Nanobody recognition of an anti-sigma factor antagonist

The target was the anti-sigma factor antagonist of Mycolicibacterium psychrotolerans.

Target sequence: MIVVSDETTQADGHTALPSDRLFALDAIPMDGVVVLAARGEVDLTTAPVLADAIASHLAAAPYGLIVDLSNVDFLASAGMTVLLEGHQSARRSEKRFGVVADGRGTSRPMKLMGLDRELSLHATLSDALSDFR

Starting nanobody, numbered sequentially along the chain: QVQLQESGGGLVQPGGSLRLSCAASGDTSSIYTVGWYRQAPGHQRELVAVKTSGGSTYYTESVKGRFTISRDNARKMVYLQMNSLKPEDTAVYYCNAAELYSGANRYILEQYWGQGTQVTVSS

Predicted structure:
């Protein structure tokens, strides 16, 4: 609970401990592919940030985009919608779109919802990058 | 940094109304969303309403048409008007704000939470 701002808030034990709700997203160019590396949770509040980053960086990436969710703890339905829309946008622009996910909070919910039939899901970034070459 | 303090909770009969208030202090210039969440005993915290800096609003299905989120930027206040209250609306309600810091290759969103205000709907 190191991210809480005050000891008094932490000591009370109510809902005063903010979760580690820092969401971060980094865009990493890699030989004509952009990797969007996310961490934290992708839910209704954070999904629009991911959507904007996908739109901006897909335009700039000649071959396509990889969304790396390996450090995402939880992917809500809003995040799955963003990934599907990113995939569709990439296809319209004749670009590739990959997703890296191998966790209970990410790949399992996507597979249960059948998204593995629509998206190129990869267990590792290396696998996703190999698919682009 | 943003600090949030809720008020306006209490006991109300079914069909009644309450208006929750959330006072924001600190540097609010980077606020990206404001919202209300609730948590009933034995349940996970759930989103009730969110309002973006662009003015769009979203509501969970069970409160649509009954609850209204609004924001007064000049007074640094966020409100939740709750009408036609039902016993299932009984929960602790939390104010939420999210700040977005973005650059060309980096996006960081930080969330801030109030301490909660109890709403009890009981006959």
């Amino acid at each position: 609970m190191i991210v809480v701002s005050d000891e008094t808030t932490q000591a009370d034990g109510h809902t005063a401990l903010p979760s580690d709700r820092l969401f971060a997203l980094d865009a990493i160019p890699m030989d004509g592919v952009v990797v969007l590396a996310a961490r934290g949770e992708v839910d209704l509040t954070t999904a629009p940030v991911l959507a904007d980053a996908i739109a901006s960086h897909l335009a700039a990436a000649p071959y396509g985009l990889i969304v790396d969710l390996s450090n995402v703890d939880f992917l809500a339905s809003a995040g799955m919608t963003v990934l599907l829309e990113g995939h569709q946008s990439a296809r319209r622009s004749e670009k590739r779109f990959g997703v890296v996910a191998d966790g209970r909070g990410t790949s399992r919910p996507m597979k249960l919802m059948g998204l593995d039939r629509e998206l190129s899901l990869h267990a590792t970034l290396s696998d996703a990058l190999s698919d682009f070459r | 940094q943003v600090q949030l303090q809720e008020s306006g909770g209490g006991l109300v009969q079914p069909g009644g109304s309450l208006r929750l208030s959330c006072a924001a202090s600190g540097d609010t210039s980077s606020i990206y969303t404001v919202g209300w969440y609730r948590q009933a005993p034995g349940h996970q915290r759930e989103l009730v309403a969110v309002k973006t800096s662009g003015g769009s609003t979203y509501y969970t299905e069970s409160v649509k048409g009954r609850f209204t989120i609004s924001r007064d930027n000049a007074r640094k206040m966020v409100y939740l008007q709750m009408n036609s209250l039902k016993p299932e609306d009984t929960a602790v309600y939390y104010c939420n704000a999210a700040e977005l810091y973005s650059g060309a290759n980096r996006y960081i969103l930080e969330q801030y939470w109030g301490q909660g205000t109890q709403v009890t709907v009981s006959s």

All complexes were computer models, and all binding outcomes were predicted from them rather than measured.

After E110→D in the binder's CDR3, predicted affinity was higher. The glutamate had rested against target L22, whereas the shorter aspartate formed a salt bridge with target R21. The pose shifted: binder I108 took up contact with R21 as Q111 lost it, and binder L109 gained packing and a backbone hydrogen bond with L22. The shorter acid probably suited both the charge and the spacing here. This design became the template.

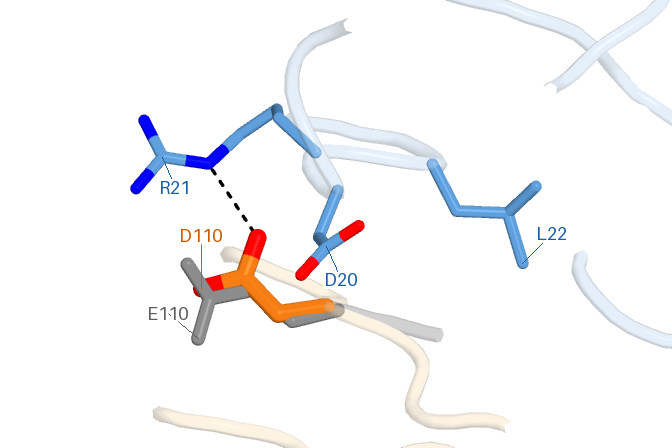
E110→D beside target D20, R21 and L22, with the old side chain gray, the new one orange and target residues blue. Here and below, any dashes link polar atoms that lie close in one sampled model; the description keeps to bonds found in a majority of the models.

Given Y32→F in CDR1, Y58→E in CDR2 and L100→S in CDR3, the binder was predicted to bind far worse. Y32 had lain against target P48 and V49, Y58 against target L44, and L100 against V49. In the shifted pose, no replacement held a steady contact. Stripping cover from these nonpolar residues was the likely cost, and the template was kept.

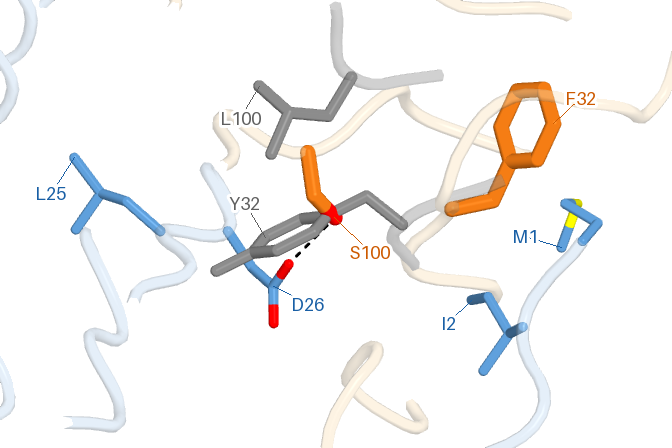
Y32→F and L100→S with target M1, I2, L25 and D26, the old binder superimposed on the new pose.

For Y58→F, L100→G and R106→I, the predicted verdict was unfavorable. Binder R106 had paired with target D26, although it also lay near the like charge of target R39. In a different pose, I106 lost that salt bridge and met target L25 and V49, while F58 moved from target L44 to P48 and A51. Glycine left position 100 without a partner. The new contacts apparently did not repay the losses.

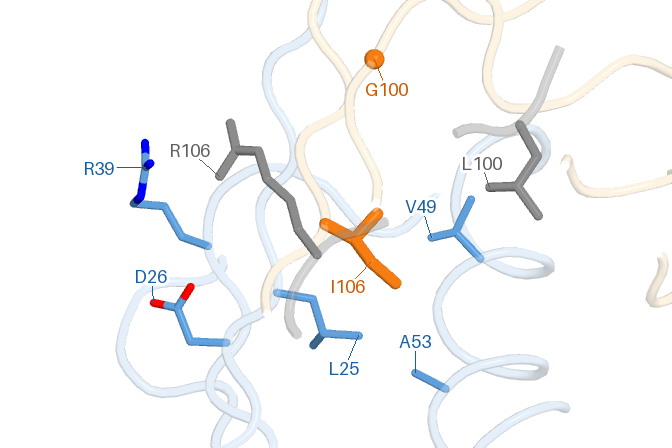
R106→I and L100→G with target L25, D26, R39, V49 and A53.

A98→L, N105→T and Q111→R, all in CDR3, were expected to raise affinity. With a shift in pose, leucine reached target L22 and T45, where alanine had made no steady contact. Arginine kept the backbone bond to target D20 and added a salt bridge to it, though later models lacked that bridge. T105 retained the backbone bond to target A27 but not the packing, and binder L109 no longer packed against L22. Added nonpolar burial and charge pairing were both plausible contributors. All three mutations entered the template.

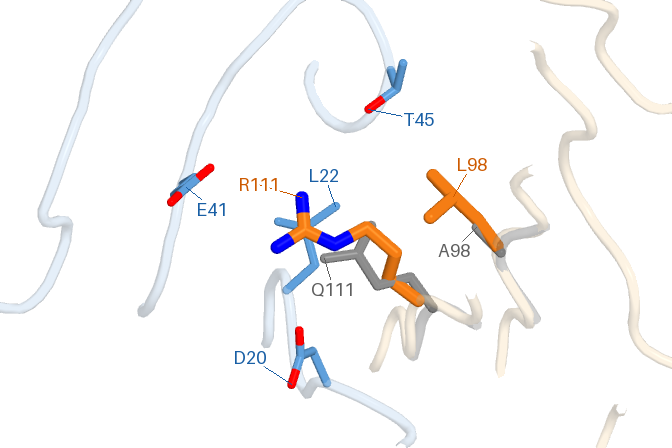
Q111→R and A98→L with target D20, L22, E41 and T45, the old binder superimposed on the new pose.

After I31→L in CDR1, T57→I in CDR2 and G103→T in CDR3, computed affinity was higher. None of these positions touched the target steadily before or after, so the contacts did not explain the gain. The three mutations were carried into the template.

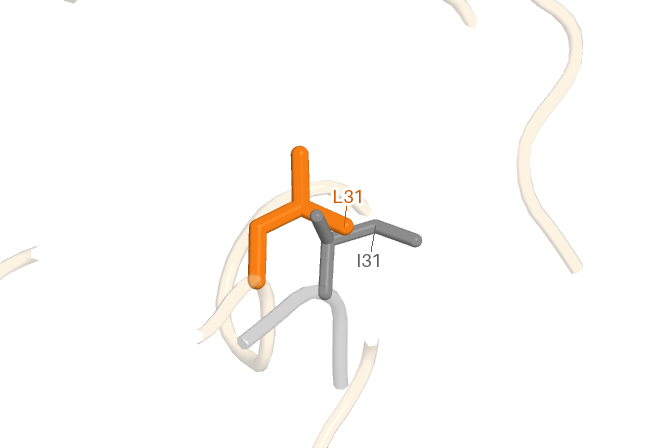
I31→L, with no target residue near enough to be drawn.

With Y32→R, Y58→F and Y107→P, the binder was predicted to bind far worse, and no reliable complex emerged. In the template, CDR3 residue Y107 lay among target L25, V49, A53 and H57, hydrogen-bonding to H57 and to the backbone of L25. Proline has neither an aromatic ring nor a backbone NH, making it a likely culprit, although the contacts of binder Y32 and Y58 were also at stake.

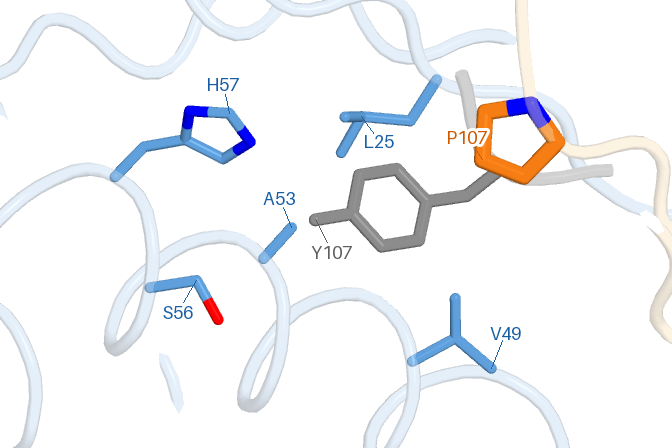
Y107→P with target L25, V49, A53, S56 and H57, the variant superimposed on the template's pose.

The predicted verdict on V50→I, Y58→H and Y107→W was unfavorable. In CDR2, I50 packed against target L44 and T45, where valine had only grazed T45, and H58 stayed on L44. Tryptophan kept the tyrosine's packing and backbone bond and also reached target A27, but lost the hydrogen bond to H57. Binder T105 gained packing on A27, while R111 lost it on L22. Extra bulk may have been a poor substitute for a well-placed hydroxyl.

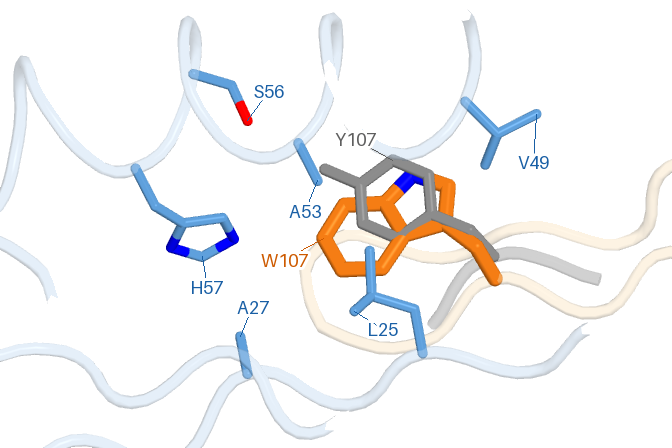
Y107→W with target L25, A27, V49, A53, S56 and H57.

Y32→H, E99→L and A104→P were expected to leave affinity about intact. Histidine only brushed target V49, against which tyrosine had packed. CDR3 position 99 made no steady contact with either side chain. Position 104 bonded to target H57 through its backbone, and proline preserved that bond, presumably because a carbonyl is available whatever the side chain. The template was unchanged.

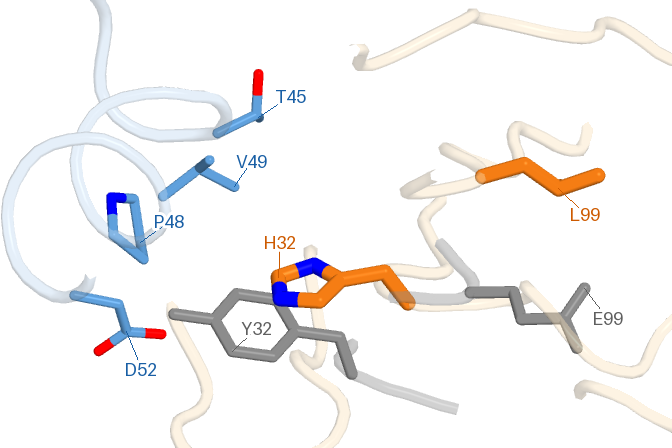
Y32→H and E99→L with target T45, P48, V49 and D52.

After T33→S, L98→A and I108→L, predicted affinity was far lower. CDR1 position 33 remained without a steady contact. L108 kept target R21 and added A24, and binder L109 regained packing on L22. Alanine at 98, however, gave up both target L22 and T45. That loss was the most evident explanation, consistent with the earlier gain when leucine was introduced.

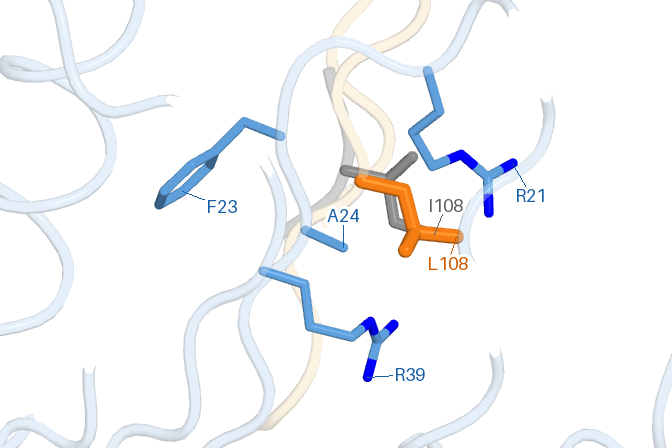
I108→L with target R21, F23, A24 and R39.

Given L98→I, Y107→F and R111→S, the binder was expected to bind far worse, and it found no dependable pose. Phenylalanine lacked the hydroxyl for bonding to target H57, isoleucine changed the shape presented to target L22 and T45, and serine offered little to pack against L22. Each change was modest, but their separate costs could not be resolved.

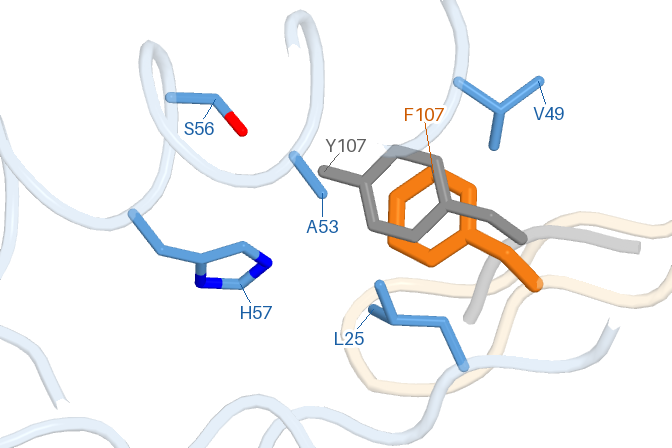
Y107→F with target L25, V49, A53, S56 and H57.

For T28→L, T33→S and A104→P, the predicted verdict was neutral. Neither CDR1 position engaged the target before or after, and P104 again kept the backbone bond to target H57. The apparent tolerance of serine at 33 suggested that the earlier loss with T33→S had arisen at position 98 or 108. None of these mutations was retained.

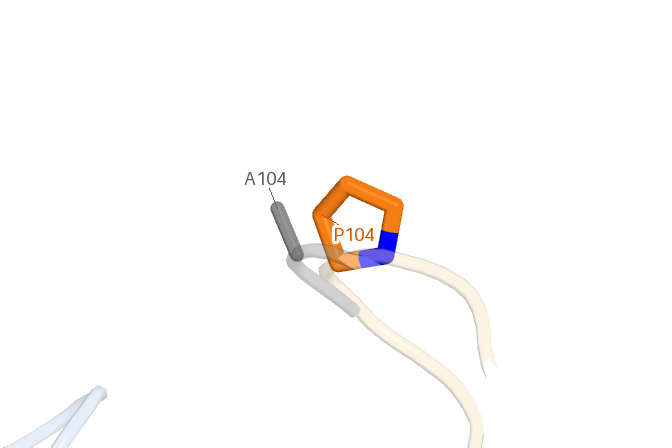
A104→P, with no target residue near enough to be drawn.

I108→Y, L109→Y and R111→V were expected to lower affinity greatly, and no convincing complex was obtained. In the template, binder L109 bonded to the backbones of target L22 and F23 while its side chain fitted against F23, T46 and V49. Two large rings beside the target's strand may have crowded this pairing, and valine may have served target D20 and L22 less well than arginine.

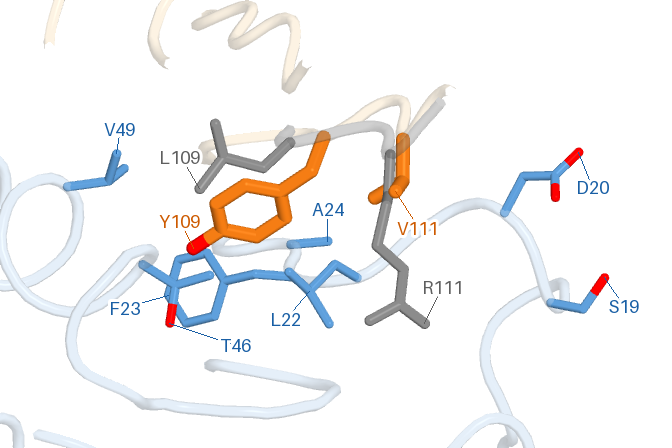
L109→Y and R111→V with target D20, L22, F23, T46 and V49, the variant superimposed on the template's pose.

After Y32→S, Y107→D and R111→M, computed affinity was far lower, again without a reliable pose. Aspartate put a small charged group where a ring had lain among target L25, V49 and A53, probably a costly place to shed water. Serine also withdrew a ring from V49, and methionine removed the positive charge near target D20, so the loss could have been shared.

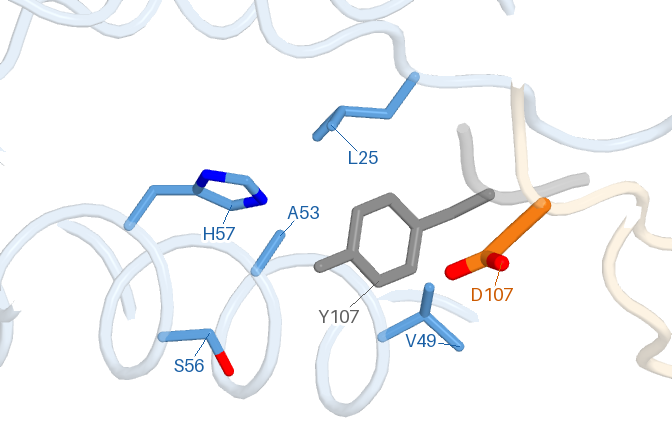
Y107→D with target L25, V49, A53, S56 and H57, the variant superimposed on the template's pose.

Given Y32→H alone, the binder was predicted to bind worse. The pose shifted, and the smaller, more polar ring made only glancing contact with target V49. This isolated a preference for tyrosine, probably reflecting better nonpolar packing. The earlier neutral design containing H32 may have been compensated by E99→L or A104→P, though its contacts did not show how.

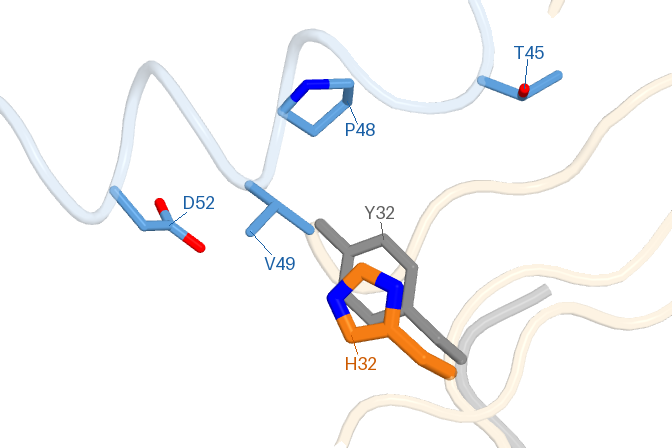
Y32→H with target T45, P48, V49 and D52.

The predicted verdict on V50→L, Y58→M and I108→Q was strongly unfavorable. L50 still skimmed target T45, M58 still lay on target L44, and Q108 added a hydrogen bond to its contact with target R21. The only loss was the packing of binder L98 against T45. These small changes did not account for so large a decline.

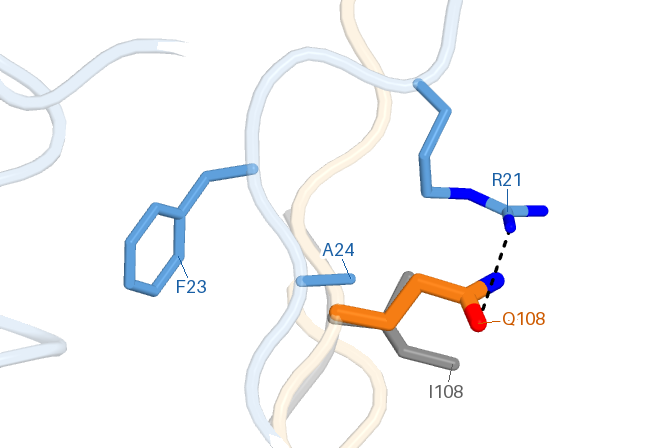
I108→Q with target R21, F23 and A24.

D110→N on its own was expected to lower affinity. The salt bridge to target R21 disappeared, leaving only faint contact with D20 and R21, although binder Y32 gained target P48. Because asparagine is nearly the size of aspartate, the comparison pointed to charge. The earlier result with glutamate suggested that the charge also needed a short side chain to place it.

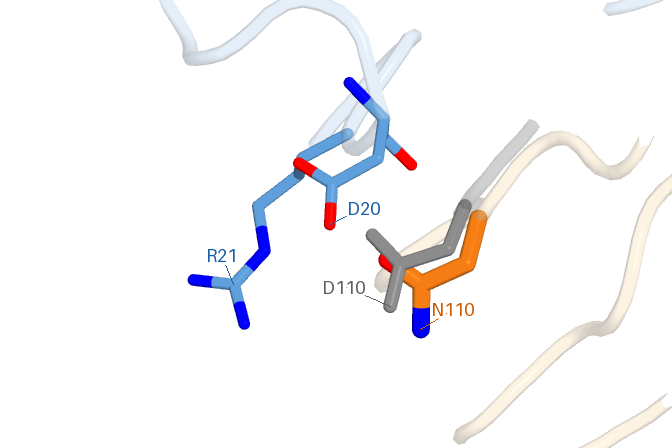
D110→N with target D20 and R21.

After L100→Y, D110→N and R111→K, predicted affinity was far lower. Y100 kept target V49 and added a hydrogen bond to D52, K111 preserved the arginine's contacts, and N110 exchanged the salt bridge with target R21 for a hydrogen bond. As the pose shifted, binder L109 gained packing on L22, but Y32, Y58 and L98 came away from target V49, L44 and L22, respectively. The disturbed packing probably compounded the lost charge.

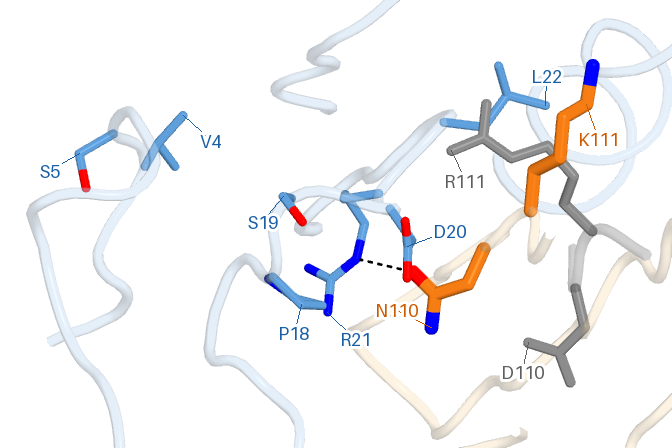
R111→K and D110→N with target S19, D20, R21 and L22.

With Y58→T, T105→M and L109→M, the binder was predicted to bind worse. T58 no longer reached target L44, while M105 added packing on target A27 and P29. M109 kept its backbone bonds but left F23, T46 and V49 for L22. Binder Y32, L98 and Y107 also lost packing on target V49, T45 and H57, respectively. Gains at the edge apparently could not offset a looser center.

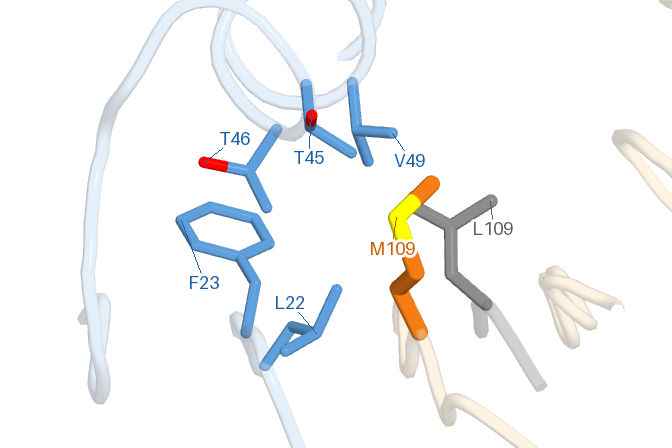
L109→M with target L22, F23, T45, T46 and V49.

The best design was therefore the template carrying I31→L, T57→I, A98→L, G103→T, N105→T, E110→D and Q111→R. It was predicted to bind far better than the starting nanobody, with a confidently modeled interface.

Final sequence: QVQLQESGGGLVQPGGSLRLSCAASGDTSSLYTVGWYRQAPGHQRELVAVKTSGGSIYYTESVKGRFTISRDNARKMVYLQMNSLKPEDTAVYYCNALELYSTATRYILDRYWGQGTQVTVSS

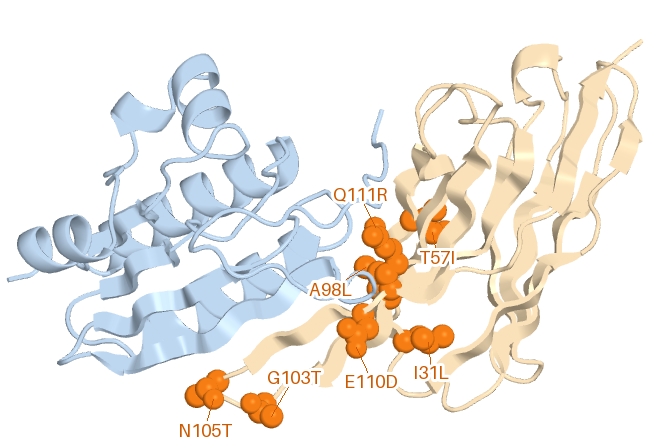
The final complex, with the target pale blue, the binder pale orange and side chains that differ from the start as orange spheres.

Overall, the predictions favored a CDR3 running alongside the target from D20 to A27, held by backbone hydrogen bonds from binder positions 105, 107, 109 and 111. They favored tyrosine at 107, supplying a ring for target L25, V49 and A53 and a hydroxyl for H57, and leucine at 109 against target F23, T46 and V49. Around these, binder L98 covered target L22 and T45, Y32 and L100 covered V49, Y58 covered L44, and I108 lay against R21. Aspartate at 110 paired with target R21, arginine at 106 paired with D26, and arginine at 111 lay beside D20. The binder's framework also met target I2, V3 and V4, although no mutation tested those contacts.

Only the preferences at 32 and 110 rested on single mutations; the rest were inferred from combinations. The predictions argued against neutralizing or lengthening D110, replacing Y32 with histidine, altering Y107 or L109, and shrinking the side chains at 58, 98 or 100. Extra contacts were generally of little predicted value when they came at the expense of this central packing.